# Designing a minibinder for a SnoaL-like enzyme

The target is a putative SnoaL-like aldol condensation-catalyzing enzyme from Actinomycetes.

Target sequence: MSTSTTTAHTTTAHTTTPDAGAGHDQAARNTEIVLRAMRELFVDKDLTALDRYWAEPYVQHSPQMPNGLDTLRAAVPGLQGFSWESQRTAAQGDLVFTHSIVTGWAPGPVVIVDVFRLEEGRIVEHWDVVQELTPQESTAHGNPMV

Starting binder, 68 residues: SDGKLRILAVTKGGKVLLSLVYPLKHMDRTNIRYVIKFLKIFYNFNKDELTEETKKNVRDSIKELESR

Predicted structure:
């Protein structure tokens, strides 16, 4: 899914408590930024997306990737058959989680949970958890992995 | 050949760490320099785990890119 569902504040100014929606708006904006960033950089292969949606220092926790945006500038042009299909997202504070099917990164399809931390609307930190995709017919339960 | 540089990095245990295909004729010198830097860092970080064939292929790829 390329866009998250954004919940607009339906509670009007007549509430007497601080509206919790400010935190929800930040999470929704950050989610939208992550989805746009991933599409523009990896799907569209527009390297200028790094200047618009990321910032240095960029801290990487994926064990095979170095810190810094130069690694993304190097890798993106070499990807073949890349697809990234987010199945669901969640956000809390400055973190965005995406649960996605990804092809074209590893030899076969994978399921990735990516975690992004944003500062001032820019991605500055990344973690992931990667699992090889098991076809639905091969799962013990008969359900798809995503 | 077809103007593409192919990098397939495999560990001694058979795990593929990278599979990249660079369309060199469509890349400018700035892109090529980023790839060289990335491959050098990748090689130094992983060299103890990589097969000798992979290490040779990565070193040869770096030399090819540096010649451009």
């Amino acid at each position: 899914m390329s866009t998250s569902t954004t919940t607009a504040h339906t509670t009007t100014a007549h509430t007497t408590t601080p509206d919790a929606g400010a935190g929800h708006d930040q999470a929704a904006r950050n989610t939208e930024i992550v989805l746009r960033a991933m599409r523009e950089l990896f799907v569209d292969k527009d390297l200028t997306a790094l200047d618009r949606y990321w910032a240095e220092p960029y801290v990487q926790h994926s064990p095979q990737m170095p810190n810094g945006l130069d690694t993304l500038r190097a890798a993106v042009p070499g990807l073949q058959g890349f697809s990234w299909e987010s199945q669901r997202t969640a956000a809390q504070g400055d973190l965005v989680f995406t649960h996605s099917i990804v092809t074209g990164w590893a030899p076969g399809p994978v399921v990735i949970v990516d975690v992004f931390r944003l500062e001032e609307g820019r991605i500055v930190e990344h973690w992931d958890v990667v699992q090889e995709l098991t076809p639905q017919e091969s799962t013990a339960h008969g359900n798809p992995m995503v | 050949s077809d103007g593409k540089l192919r990098i397939l990095a495999v560990t001694k245990g058979g795990k593929v760490l990278l599979s990249l295909v660079y369309p060199l004729k469509h890349m400018d010198r700035t892109n090529i320099r980023y790839v060289i830097k990335f491959l050098k860092i990748f090689y130094n970080f992983n060299k103890d785990e990589l097969t000798e064939e992979t290490k040779k292929n990565v070193r040869d790829s770096i030399k090819e890119l540096e010649s451009r």

The site comprises a largely helical stretch of the target from Asp70 to Gly78, flanking loop residues including Pro66, Leu79 and Gln80, and another loop carrying Trp105, Ala106 and Pro107. The binder meets it mainly with its second strand and first helix. All structures and binding outcomes here are computed predictions, not experimental measurements.

Each candidate mutates the running best, initially the starting binder, and is compared with it.

## 1. Y22Q+F38L

Y22Q+F38L is far inferior by the score. Binder Tyr22 normally hydrogen-bonds to the target's Ala74 backbone and rests against Pro77 and Gly78, while binder Phe38 covers target Met65, Thr71 and Ala74. With both rings gone, no reliable binding arrangement is predicted. Either loss could be responsible.

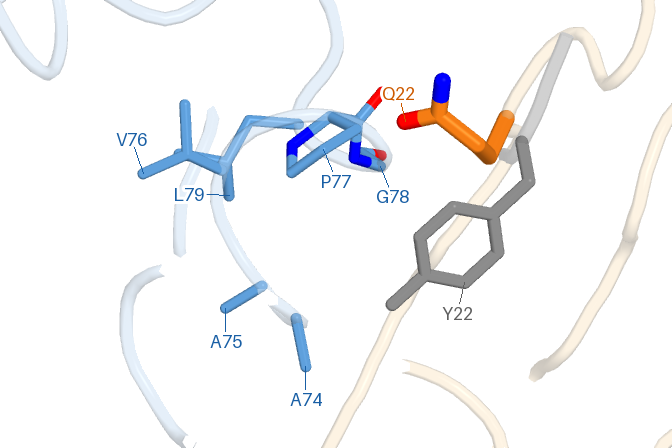
Y22Q overlaid on the earlier pose, with the old side chain gray, the new one orange and target residues Ala74 to Leu79 blue. These views use one predicted model apiece and draw its polar contacts as dashes; a bond that most other predictions lack is treated as absent in the text.

## 2. Y22L+M27W

By the score, Y22L+M27W is greatly inferior. Leucine is hydrophobic but lacks the ring and hydroxyl of binder Tyr22. Tryptophan adds bulk where binder Met27, in a loop, only grazes target Pro77. The candidate cannot be placed confidently, so its contacts are unknown.

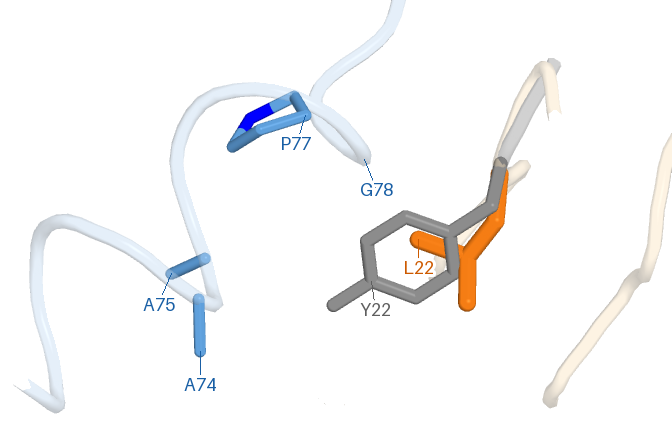
Y22L overlaid on the earlier pose, beside target Ala74, Pro77 and Gly78.

## 3. L20K+V21I

The pair L20K+V21I is far inferior. Binder Leu20 lies against target Gly78 and Leu79, where a charged lysine may be costly to bury. Binder Val21 shares a backbone hydrogen bond with target Gly78. Isoleucine could in principle keep it, but no dependable pose confirms this.

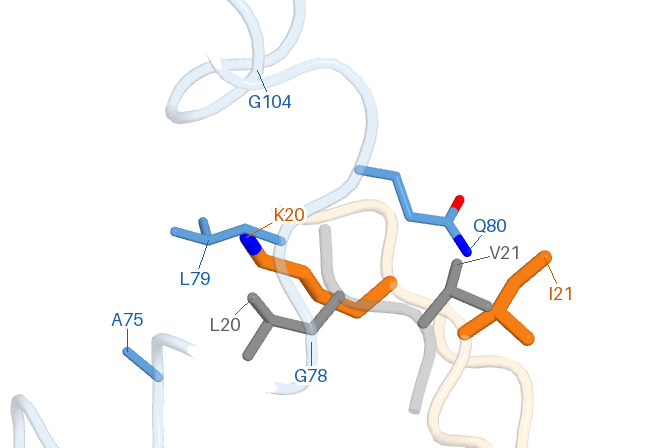
L20K+V21I near target Gly78, Leu79 and Gln80.

## 4. L20V+Y34F

L20V+Y34F proves inferior by the score. Valine shortens the side chain facing target Gly78 and Leu79, and phenylalanine removes the hydroxyl from a ring lying across target Asp70, Arg73 and Ala74. Although conservative, these mutations together leave the binder's placement uncertain.

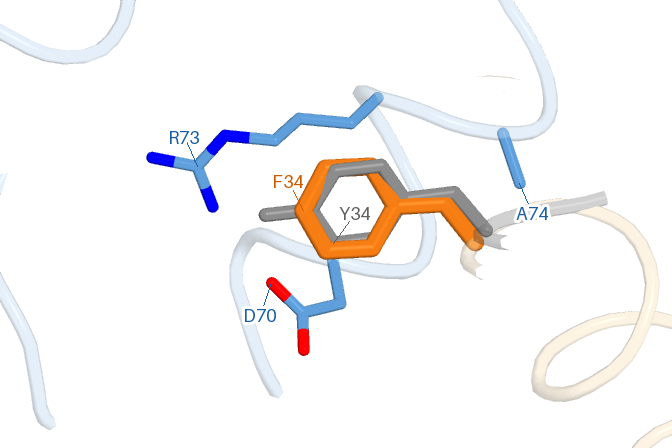
Y34F beside target Asp70, Arg73 and Ala74.

## 5. Y22R+V35I

With Y22R+V35I, the candidate is inferior by a wide margin. A flexible, charged arginine replaces the ring against target Pro77 and Gly78, while isoleucine enlarges a side chain touching target Ala74. No convincing pose emerges. Three unfavorable replacements suggest that binder Tyr22 matters, though each has a companion mutation.

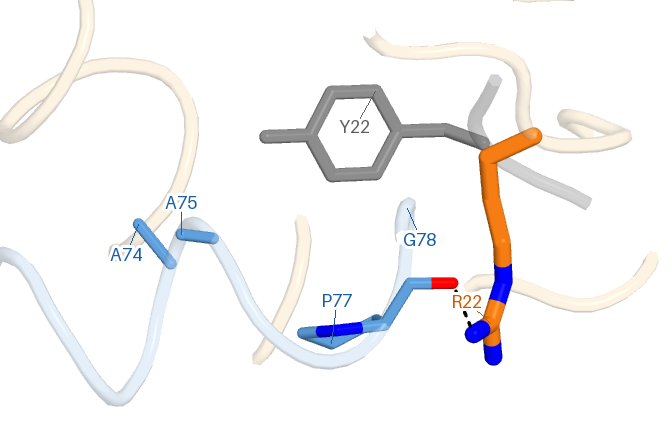
Y22R near target Ala74, Pro77 and Gly78.

## 6. P23N+K37Y

The score rates P23N+K37Y inferior. Binder Pro23 hardly reaches target Pro77, whereas binder Lys37 forms a salt bridge with target Asp70. Neutral tyrosine cannot supply that charge pair, and removing proline may loosen the strand. The modelled complex is too uncertain to distinguish these explanations.

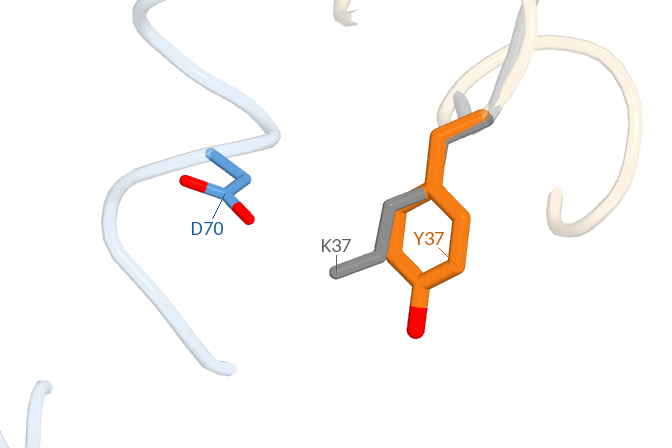
K37Y overlaid on the earlier pose, beside target Asp70.

## 7. S19V+F38M

S19V+F38M comes out far inferior. Binder Ser19 only brushes target Gly78, while binder Phe38 sits against the target helix. Exchanging its rigid ring for flexible methionine may spoil that fit, but the candidate has no trustworthy pose to inspect.

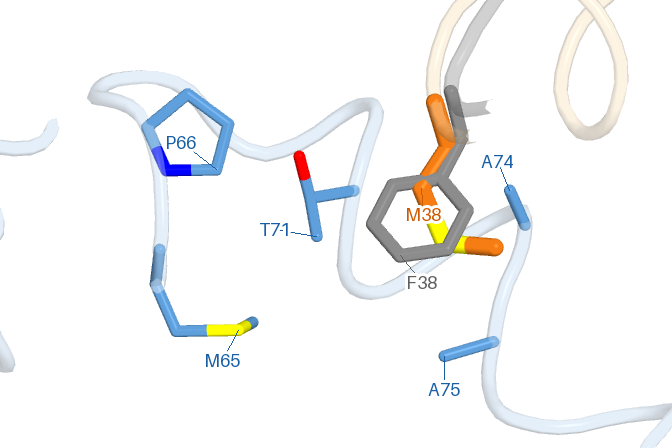
F38M among target Met65, Thr71 and Ala74.

## 8. K4R+S19M

K4R+S19M is superior by the score and becomes the running best. Binder Arg4, like the lysine before it, scarcely meets target Gln80. Binder Met19, however, reaches target Ala106 and Pro107, which serine does not. This added nonpolar packing is the likelier explanation, although the mutation is not tested alone.

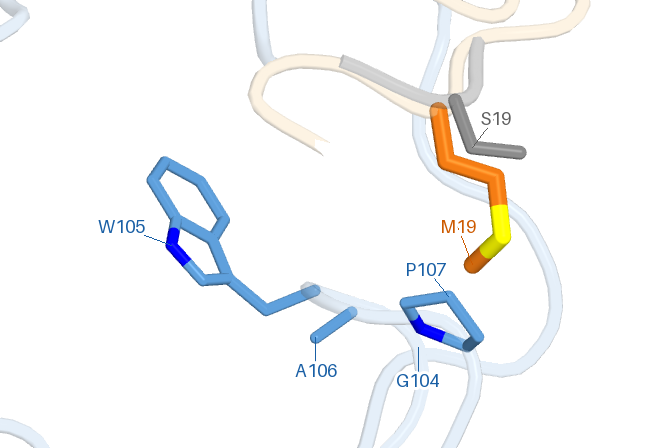
S19M beside target Trp105, Ala106 and Pro107.

## 9. N31L+I41W

N31L+I41W is superior, and both mutations carry forward. Binder position 31 trades a marginal contact with target Leu47 for packing against target Pro77. Binder Trp41 keeps isoleucine's partner, target Pro66. Proline rings offer nonpolar surfaces that plausibly suit both new side chains. Elsewhere, binder Leu20 gains contact with target Ala75, and binder Val21 gains a backbone hydrogen bond to target Gln80.

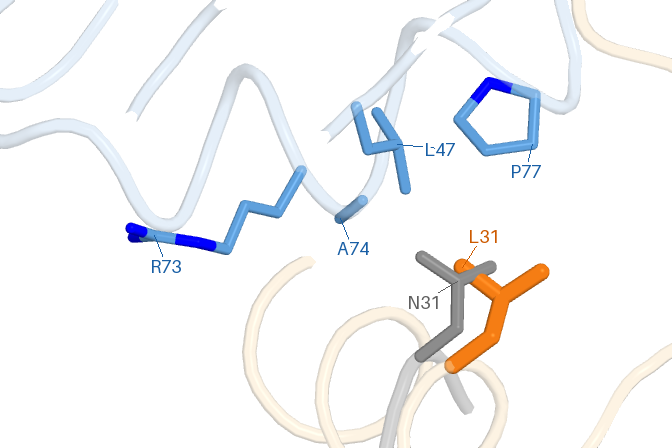
N31L with target Leu47, Ala74 and Pro77.

## 10. R4K+H26E

By the score, R4K+H26E is superior, making it the running best. Binder position 4 returns to lysine and loses its faint contact with target Gln80. Neither histidine nor glutamate at binder position 26 engages the target steadily. The contacts do not explain this gain.

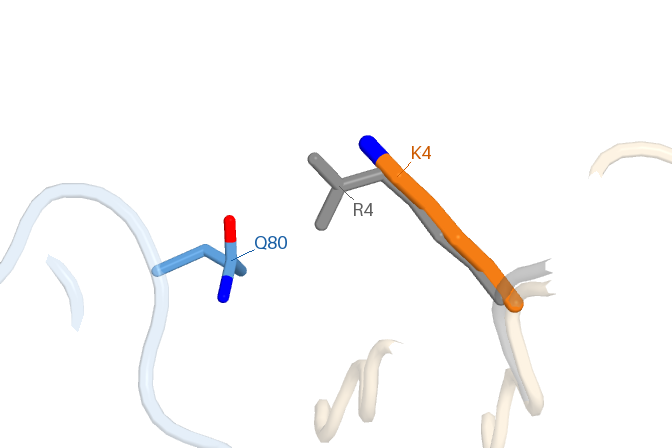
R4K near target Gln80.

## 11. M19V+W41Y

M19V+W41Y is far inferior to the running best. Binder Val19 still meets target Pro107 but misses Ala106, and binder Leu20 loses target Leu79. Binder Tyr41 stays on target Pro66 with a smaller ring. Reduced nonpolar coverage at either mutated position could account for the drop.

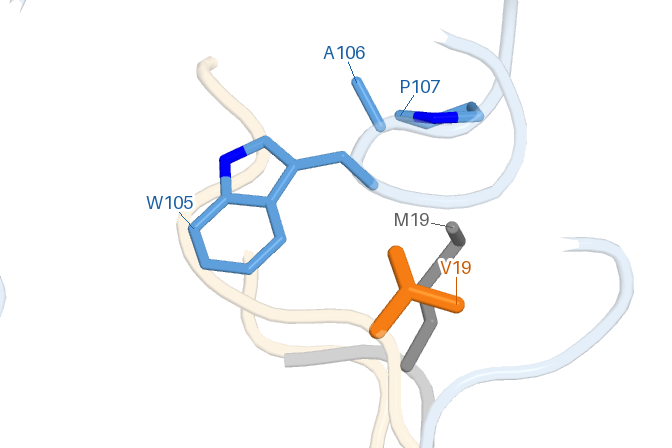
M19V beside target Trp105, Ala106 and Pro107.

## 12. M19D+Y34E

The candidate M19D+Y34E is inferior by the score. Binder Asp19 gives up target Ala106 and Pro107 and merely skims Gly78. Binder Glu34 retains target Ala74 but loses the packing on Arg73 and brings a negative charge near Asp70. Both lost packing and repulsion may contribute.

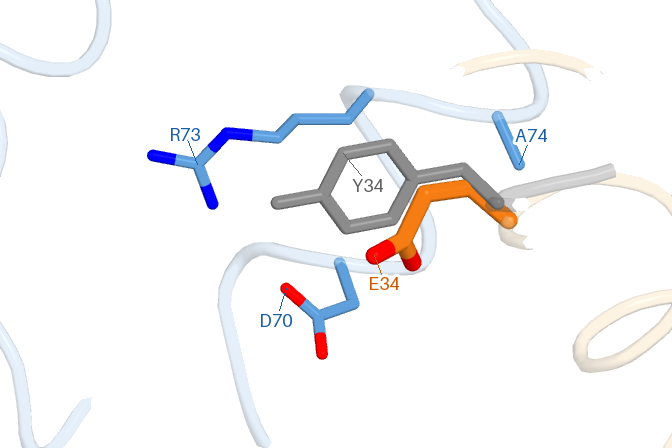
Y34E beside target Asp70, Arg73 and Ala74.

## 13. K37N+F38Y

K37N+F38Y is about level by the score and is not kept. Binder Asn37 loses the salt bridge to target Asp70, while binder Tyr38 preserves the ring's contacts with target Thr71 and Ala74. The bridge may be dispensable here, or tyrosine may offset its loss.

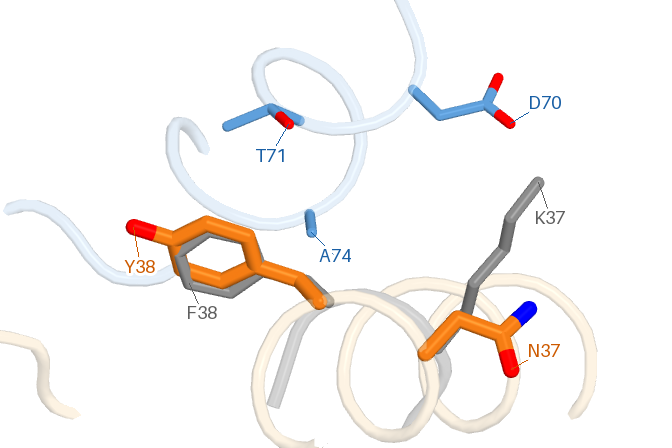
K37N+F38Y near target Asp70, Thr71 and Ala74.

## 14. M19Y+V21T

M19Y+V21T roughly ties with the running best, which stays unchanged. Binder Tyr19 touches target Trp105 as well as Ala106 and Pro107. Binder Thr21 keeps the backbone hydrogen bonds to target Gly78 and Gln80. Binder Leu8, Phe38 and Trp41 also pick up target Pro107, Met65 and Gln64, respectively. Extra contacts evidently need not improve predicted binding.

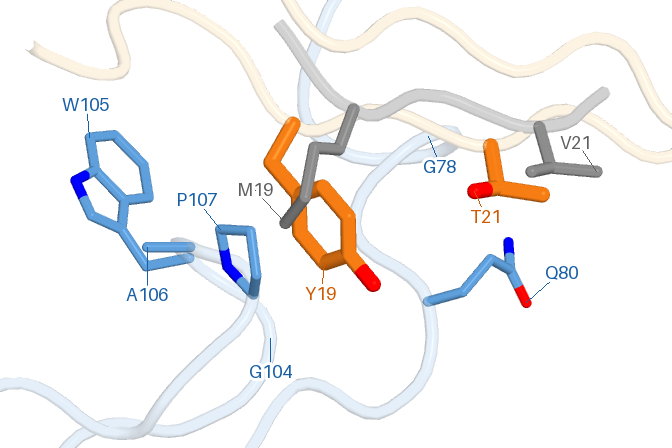
M19Y+V21T with target Gly78, Gln80 and Trp105 to Pro107.

## 15. V35M+W41Y

The score places V35M+W41Y as far inferior. Methionine may crowd the spot where binder Val35 meets target Ala74, and tyrosine offers target Pro66 less surface than tryptophan. The pose is unresolved, but both candidates carrying W41Y fall sharply, hinting that the larger ring matters.

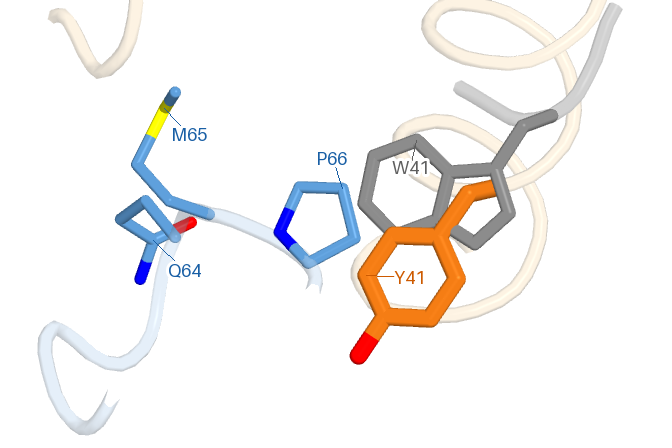
W41Y beside target Gln64, Met65 and Pro66.

## 16. F38Q+W41L

F38Q+W41L is inferior by a large margin. The binder helix loses the rings covering target Thr71, Ala74 and Pro66, and no reliable complex is predicted. Polar glutamine and smaller leucine probably cannot replace those broad surfaces, though their separate effects are unknown.

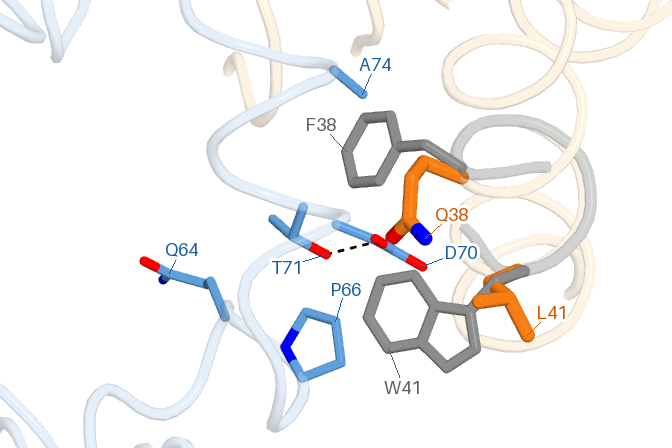
F38Q+W41L near target Pro66, Thr71 and Ala74.

## 17. V16I+M19N

V16I+M19N is inferior by the score. Binder Ile16 maintains valine's contact with target Pro107, but binder Asn19 leaves target Ala106 and Pro107 and only grazes Gly78. As with aspartate, a short polar side chain seems poorly matched to this loop.

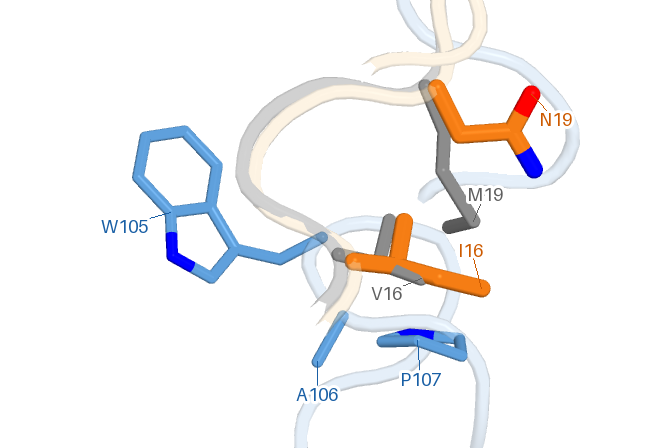
V16I+M19N beside target Trp105, Ala106 and Pro107.

## What the target asks of a binder

Candidate 10 is the overall best. It carries S19M+H26E+N31L+I41W, is far superior to the start by the score, and has a confidently predicted interface.

Final sequence: SDGKLRILAVTKGGKVLLMLVYPLKEMDRTLIRYVIKFLKWFYNFNKDELTEETKKNVRDSIKELESR

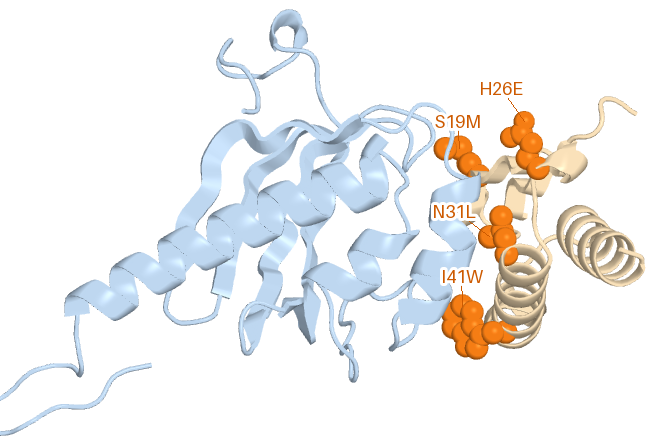
The final complex, with the target pale blue, the binder pale orange and side chains that differ from the start as orange spheres.

The predictions favor a binder strand whose backbone at position 21 hydrogen-bonds to target Gly78 and Gln80, with either valine or threonine there. On either side, they favor binder Leu20 against target Gly78 and Leu79, and binder Tyr22 against target Pro77, hydrogen-bonded to the Ala74 backbone. Binder position 19 appears to need a long, largely nonpolar side chain, methionine or tyrosine, to cover target Ala106 and Pro107 alongside binder Val16.

On the binder helix, the favored set is Leu31 against target Pro77, Tyr34 and compact Val35 over target Ala74, an aromatic ring at 38 over target Thr71, and Trp41 on target Pro66. The salt bridge from binder Lys37 appears more negotiable.

Because the mutations come in pairs, these preferences remain inferences. Taken together, the predictions favor keeping the interface rings and avoiding short side chains at binder position 19, charge at binder position 20, and an acidic residue facing target Asp70.